Nanobody mutations at a helical site on an ImmA/IrrE family metallo-endopeptidase

The site on this ImmA/IrrE family metallo-endopeptidase from Eubacteriales posed a problem of mixed chemistry. Its helices present leucines, methionines and tyrosines among acidic and basic side chains, so a binder must cover nonpolar surface while accommodating the neighbouring charges.

Target sequence: MSLCEVVEKDSVIAELVDLGKRKDLEIIIKPFKSRARGLMVGKTIAIRKGLSIEEMRYTLAHEMAHAYLHSDKGNTIFSEKHSEYEEQADRAAMMLLDLLEKKKALN

Starting nanobody (VHH), 119 residues: EVQLVESGGGVVQPGGSLRLSCAASGSIPSLYSMAWYRQAPGKQRELVALITASGNTYSADSVKGRFTISRVNAKDTVYLQMNSLRPEDTALYYCYMLYVDDSRLLEYWGQGTLVTVSS

Folding the sequences together gives this model.
């Protein structure tokens, strides 16, 4: 399923994509050689092909949290604080998804 | 524009308790999440606890079981009940608000309230 098709089917993912556009981020779906569900390199967020809608929501929200909270840290995978940044991104993703899902439910 | 004002910080002995308050004012959105962060001298700011717009909560492992976040929506106020305080809890505690407005992710920070835990 292409990104365009997913955006048409799911308003939460559509809003996550819009948030990415405002941060000048490119979002792509591609097969991964690793087990990772997503990653951000520079201004590109890559999402693993074949994720469920729920997995894609979480993965995008997690990468979006990195873009908004850790944008001045660069690539954090080699930082001594990497696990700390991943935890912060997970928690921010929780808040972001709750906001978007609650907004959808009220409309 | 939203303003966040923290209060309730102070000096307390180990094992003591404090309750922090954060009042939001200004153009407050109808849906928002709140959190407490802290920053100890020489350290990065870290998430302590959060409460989502739906009322779900999370606490960092270092404070789990000791700190409780709660929220009174009618007052746009969030609280952090801090029990069994330890010297390592000494930090400047910041209130944080997150919301989404027309494809913008917006965050607001308070100015912080100091908590010092020492004998």
């Amino acid at each position: 399923m292409s990104l365009c098709e997913v955006v048409e089917k799911d308003s939460v993912i559509a809003e996550l994509v819009d948030l990415g556009k405002r941060k000048d981020l490119e979002i792509i779906i591609k097969p991964f050689k690793s087990r990772a569900r997503g990653l951000m390199v520079g201004k590109t967020i890559a999402i693993r092909k074949g994720l469920s809608i729920e997995e894609m929501r979480y993965t995008l929200a997690h990468e979006m949290a990195h873009a908004y909270l850790h944008s001045d840290k660069g690539n954090t995978i080699f930082s001594e604080k990497h696990s700390e940044y991943e935890e912060q991104a997970d928690r921010a993703a929780m808040m972001l998804l709750d906001l978007l899902e609650k907004k959808k439910a009220l409309n | 524009e939203v303003q966040l004002v923290e209060s309730g910080g102070g000096v307390v002995q180990p094992g003591g308790s404090l309750r922090l308050s954060c009042a939001a004012s200004g153009s407050i959105p109808s849906l928002y999440s709140m959190a407490w962060y802290r920053q100890a001298p020489g350290k990065q700011r870290e998430l302590v606890a959060l409460i989502t717009a739906s009322g779900n909560t999370y606490s960092a492992d270092s404070v789990k079981g000791r700190f409780t976040i709660s929220r009174v929506n009618a007052k746009d106020t969030v609280y952090l009940q801090m029990n069994s305080l330890r010297p390592e809890d000494t930090a400047l505690y910041y209130c944080y608000m997150l919301y989404v407005d027309d494809s913008r992710l917006l965050e607001y920070w308070g100015q912080g309230t100091l908590v010092t835990v020492s004998s």

All structures and binding changes described here were computed, not measured. Residues are numbered sequentially along each chain, without an antibody numbering scheme. Each round mutated the best nanobody so far, called the template, and was judged against it.

In round 1, Ser33→Thr/Leu105→Ile was predicted to be roughly binding-neutral. Thr33 in CDR1 packed on target Met95, as serine had. In CDR3, Ile105 exchanged target Tyr68 for Leu19 and Leu96, while binder Leu50 lost target Arg91. The gains and losses may have balanced, and the template was unchanged.

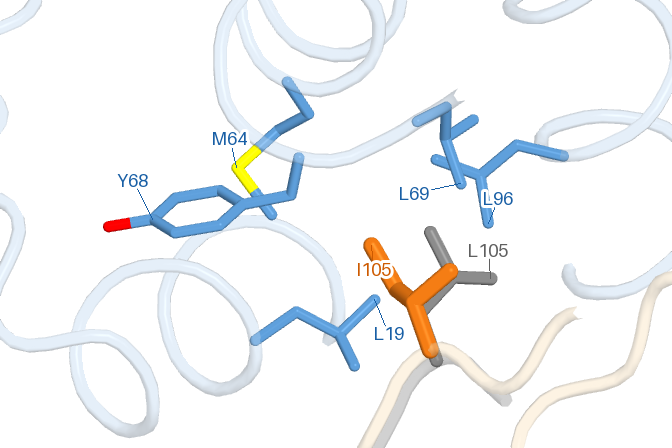
Leu105→Ile near target Leu19, Tyr68 and Leu96, with the old side chain gray, the new one orange and target residues blue. Dashes in these pictures mark polar contacts in a single prediction; the discussion ignores those that don't recur across predictions.

In round 2, Leu105→Phe was predicted to leave the nanobody a poorer binder. Leucine had rested against target Tyr68, but the variant could not be placed with confidence, so no particular contact could be blamed. It was discarded.

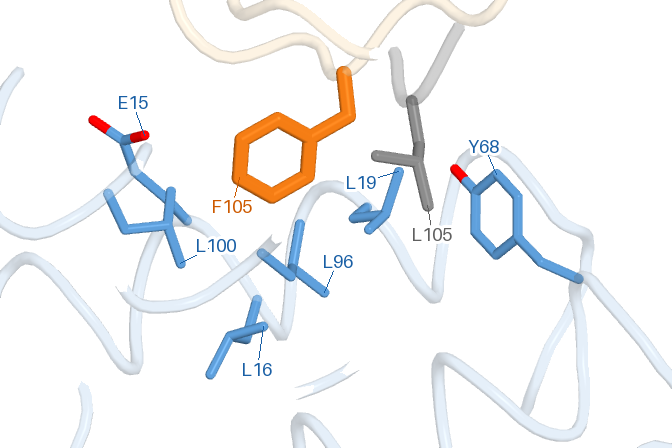
Leu105→Phe with target Leu19, Tyr68, Leu96 and Leu100.

In round 3, the computed effect of Arg104→Leu/Leu105→Phe on binding was a reduction. Leu104 in CDR3 packed on target Arg22, removing a close pairing of positive charges. Phe105 reached target Tyr68 and Leu96, and framework Gln44 gained packing and a hydrogen bond with target Tyr85. These seemingly favorable contacts did not explain the decline, and the pair was dropped.

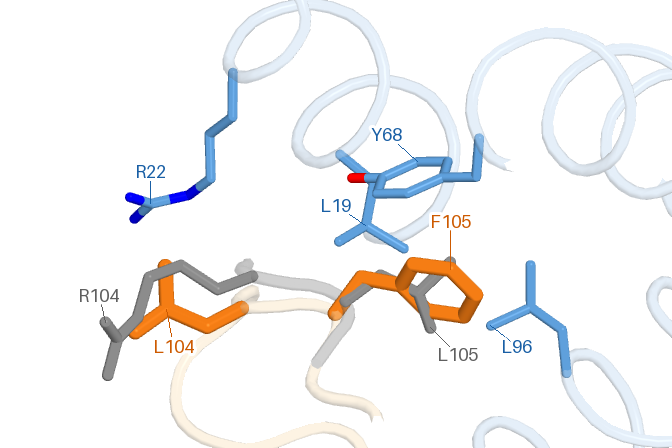
Arg104→Leu/Leu105→Phe with target Leu19, Arg22, Tyr68 and Leu96.

Round 4 introduced Ala53→Leu/Tyr96→Phe, a probable impairment according to the prediction. In the template, the backbone of CDR2 Ala53 hydrogen-bonded to target Asp98, and CDR3 Tyr96 grazed target Leu69 and Met95. The variant had no reliable modelled position, and this round could not separate the two mutations. Neither was kept.

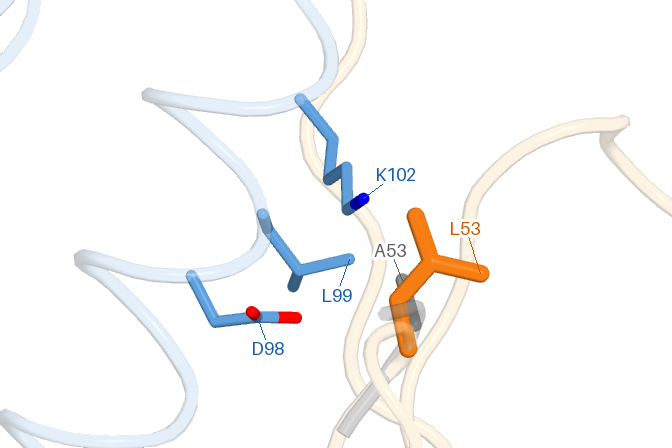
Ala53→Leu beside target Asp98, Leu99 and Lys102.

With Glu107→Ser in round 5, affinity was expected to increase. This CDR3 glutamate had only brushed target Leu69, and serine made no stable contact. Removing a charge from beside a nonpolar residue may have helped, although the contacts gave no direct explanation. The variant became the template.

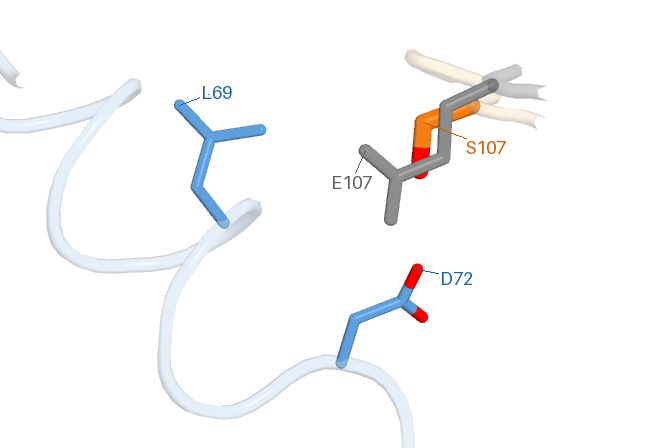
Glu107→Ser near target Leu69 and Asp72.

The round 6 variant, Ala53→Ser, was predicted to be affinity-lowering. Serine preserved the backbone hydrogen bond to target Asp98 and added one through its hydroxyl, but binder Leu105 lost its packing on target Leu96. A hydroxyl gives up water to form such a bond, so the local gain may have been too small to offset the distant loss. Alanine was retained.

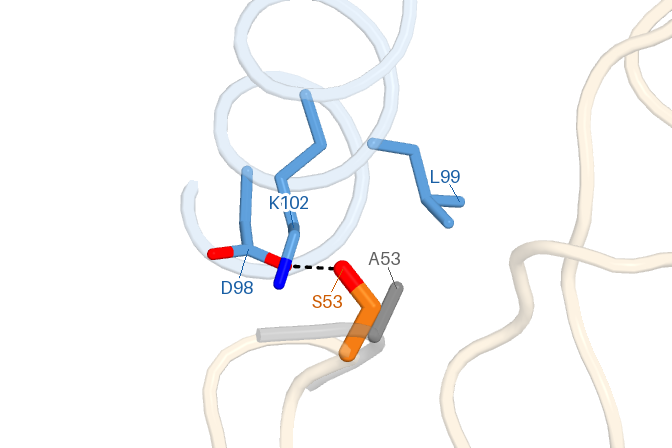
Ala53→Ser with target Asp98, Leu99 and Lys102.

In round 7, Ala53→Trp/Ser103→Glu was predicted to hinder binding. Trp53 kept the backbone bond to target Asp98 and lay against Lys102. In CDR3, Glu103 packed on target Arg22, whereas serine had packed on Asp18, and framework Gln44 gained a hydrogen bond to target Ser79. Bulk at position 53 or an acid near target Asp18 could have been responsible. The pair was rejected.

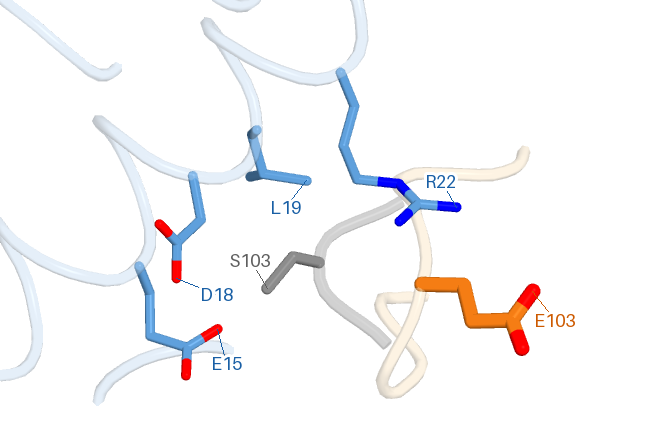
Ser103→Glu among target Glu15, Asp18, Leu19 and Arg22.

In round 8, Leu31→Ile left predicted binding about the same. Both isomers of this CDR1 residue packed on target Lys102, Lys103 and Leu106, suggesting that this patch, with its long lysine side chains, tolerated a shift in branching. The template kept leucine.

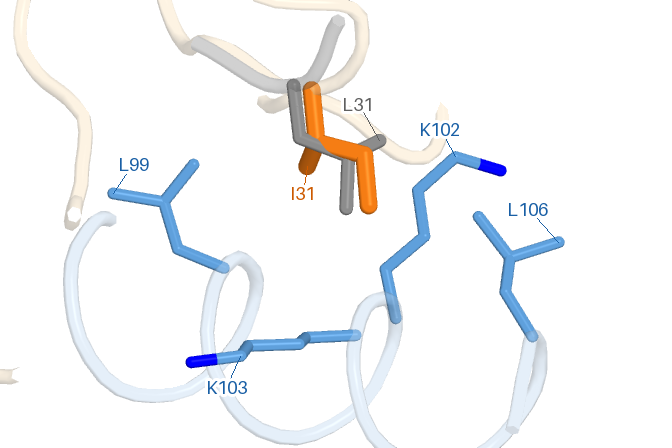
Leu31→Ile against target Leu99, Lys102, Lys103 and Leu106.

In round 9, the modelled effect of Met34→Leu/Tyr58→Trp was an improvement. CDR1 position 34 remained in marginal contact with target Met95. In CDR2, Tyr58 had hydrogen-bonded to target Glu87 and packed on Arg91 and Met94, whereas Trp58 packed on Glu87 and Arg91. Binder Thr52 gained packing on target Met94. The broad indole plausibly suited the aliphatic parts of the charged side chains, but this round did not isolate its contribution. Both mutations entered the template.

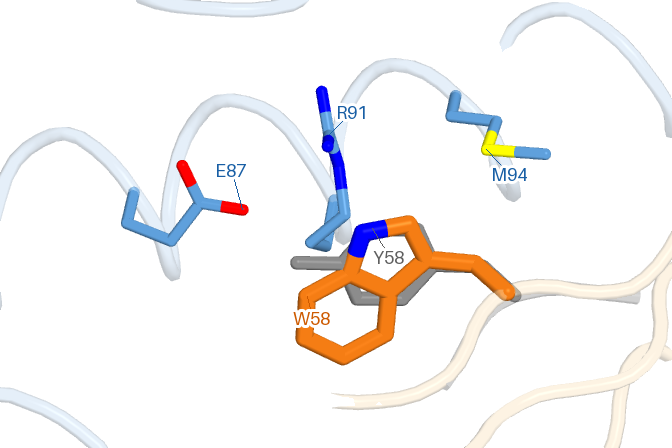
Tyr58→Trp beside target Glu87, Arg91 and Met94.

Round 10 tested Leu50→Phe, which the prediction marked as a probable severe impairment. This CDR2 leucine had packed on target Arg91, Met94 and Met95, and phenylalanine held only the methionines. Binder Thr52 gained a hydrogen bond to target Asp98 but lost both methionines, and the salt bridge from binder Asp102 to target Arg22 disappeared. The rigid ring probably disturbed the seating of the wider interface. Leucine stayed.

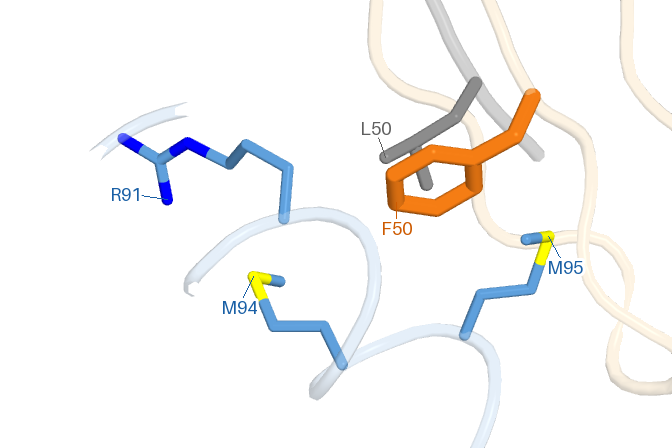
Leu50→Phe against target Arg91, Met94 and Met95.

With Leu31→Val/Thr52→Pro in round 11, affinity was expected to decrease sharply. Val31 kept target Lys102 and Leu106 but exchanged Lys103 for Leu99, and binder Ala53 gained target Lys102. In CDR2, Pro52 packed only on target Asp98, where threonine had also covered Met94 and Met95. Uncovering the methionines was a plausible cause, though a contribution from valine could not be excluded. Both were discarded.

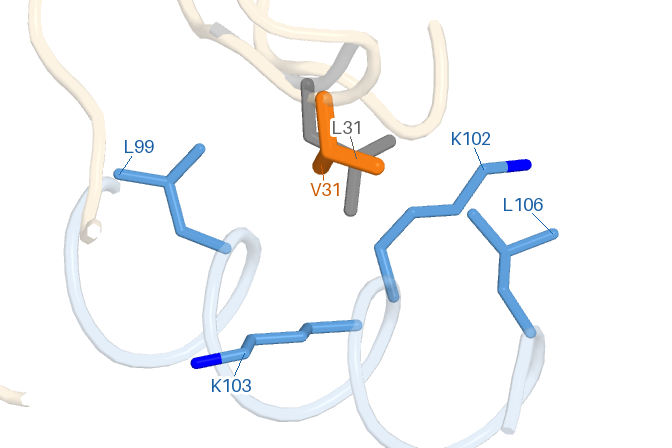
Leu31→Val with target Leu99, Lys102, Lys103 and Leu106.

The round 12 variant, Tyr96→Phe, was predicted to be affinity-enhancing. Tyrosine had only skimmed target Leu69 and Met95, whereas phenylalanine packed on Leu69. Removing the hydroxyl presumably let the ring settle against this nonpolar side chain. The result pointed to Leu53 as the liability in round 4, although the template had since changed. Phe96 was carried forward.

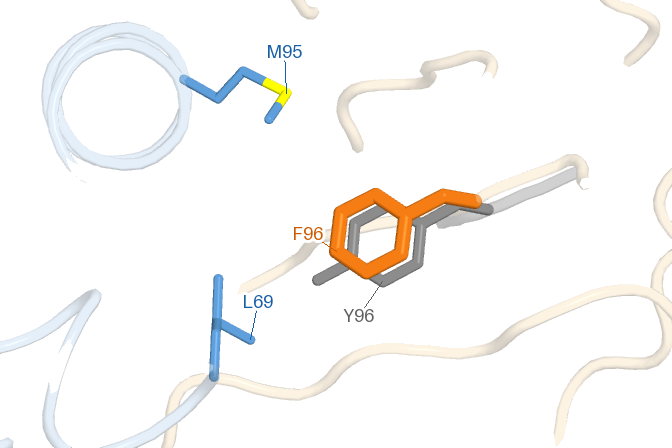
Tyr96→Phe beside target Leu69 and Met95.

In round 13, Ser54→His was predicted to hinder binding. At this CDR2 position, histidine preserved the backbone and side-chain hydrogen bonds to target Asp98 and added packing on Asp98 and Lys102. Binder Thr52 also gained a hydrogen bond to target Asp98, but binder Leu31 lost target Lys103 and Leu106. The larger residue may have improved local contact at the expense of CDR1, and it was not adopted.

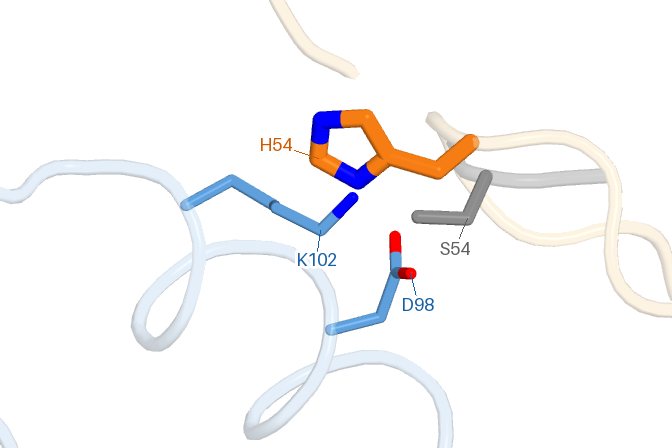
Ser54→His next to target Asp98 and Lys102.

In round 14, Leu50→Phe/Ser54→Arg was predicted to make the nanobody a far poorer binder. No dependable complex emerged, so the fate of the packing at binder position 50 and of the hydrogen bonds to target Asp98 was unknown. Phe50 alone had already fared very poorly, leaving the effect of arginine unresolved. The template stood.

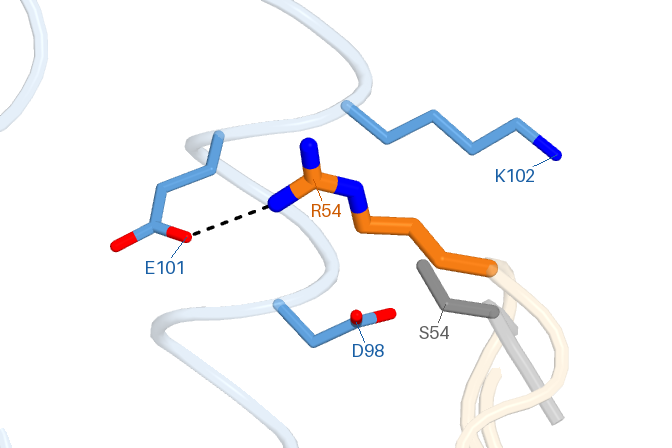
Ser54→Arg near target Asp98, Glu101 and Lys102.

In round 15, the computed effect of Thr52→Lys was a large reduction in binding. Threonine had fitted against target Met94, Met95 and Asp98, and the lysine variant could not be positioned confidently. Although lysine might pair with an aspartate, its length and charge were probably ill suited to the methionines. Threonine was retained.

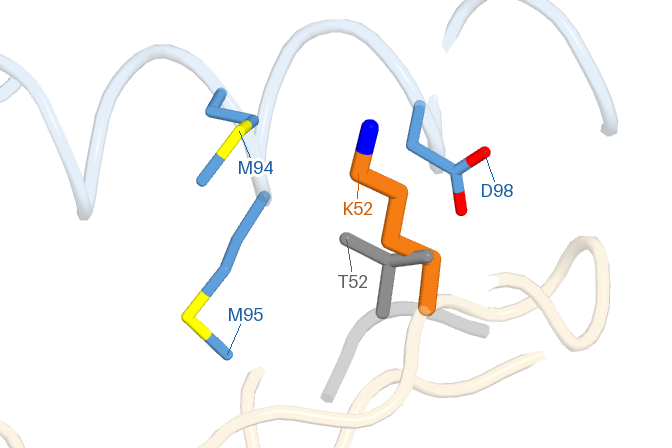
Thr52→Lys with target Met94, Met95 and Asp98.

Round 16 made the reversion Trp58→Tyr, a probable impairment by prediction. Tyrosine kept target Arg91 and Met94 but lost Glu87. Framework Tyr37 and Gln44 lost target Gln88 and Tyr85, respectively. Binder Thr52, Phe96 and Ser103 gained contacts with target Asp98, Met95 and Tyr68, respectively, and binder Glu46 left the like-charged target Glu84, but these changes evidently did not compensate. This isolated test supported a benefit from tryptophan in round 9, and Trp58 remained.

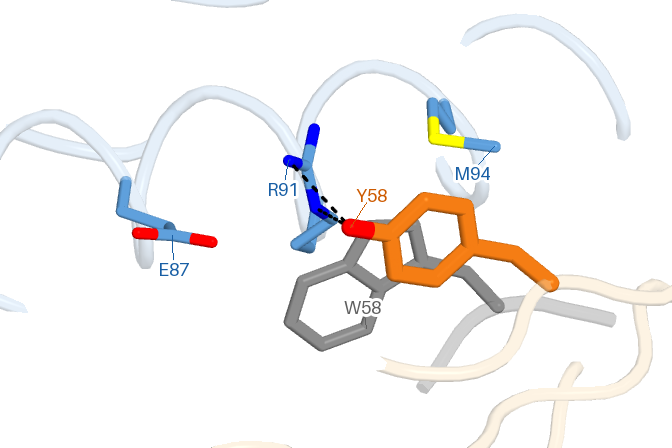
Trp58→Tyr against target Glu87, Arg91 and Met94.

The best design was the round 12 template, carrying Met34→Leu/Tyr58→Trp/Tyr96→Phe/Glu107→Ser. Its interface was modelled with confidence, and its predicted binding was far better than that of the starting nanobody.

Final sequence: EVQLVESGGGVVQPGGSLRLSCAASGSIPSLYSLAWYRQAPGKQRELVALITASGNTWSADSVKGRFTISRVNAKDTVYLQMNSLRPEDTALYYCFMLYVDDSRLLSYWGQGTLVTVSS

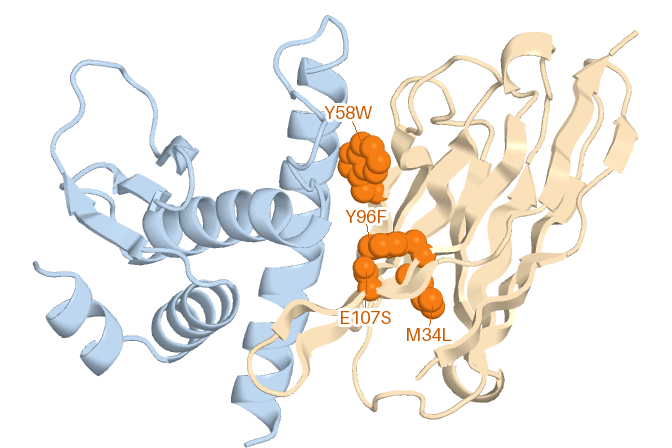
The final complex, with the target pale blue, the binder pale orange and side chains that differ from the start shown as orange spheres.

Overall, the predictions favored compact CDR2 residues on the target helix bearing Arg91, Met94, Met95 and Asp98. Binder Leu50 and Thr52 covered the methionines, while Ala53 and Ser54 hydrogen-bonded to the aspartate. Aromatic rings were preferred in specific places, with binder Trp58 across target Glu87 and Arg91 and binder Phe96 on target Leu69. Serine was favored over glutamate at binder position 107. Leucine or isoleucine served at binder position 31, and apparently also at 105. The final model further included framework contacts around target Glu84, Tyr85 and Gln88 and a salt bridge from binder Asp102 to target Arg22.

The predictions argued most strongly against phenylalanine at binder position 50 and lysine at 52, with proline at 52 also suspect. They disfavored phenylalanine at 105, histidine at 54 and every tested replacement of Ala53, although the bulky ones were tried only in pairs. An added hydrogen bond or a relieved charge repulsion did not ensure a predicted gain, and several poorer variants gained a local contact while losing packing elsewhere.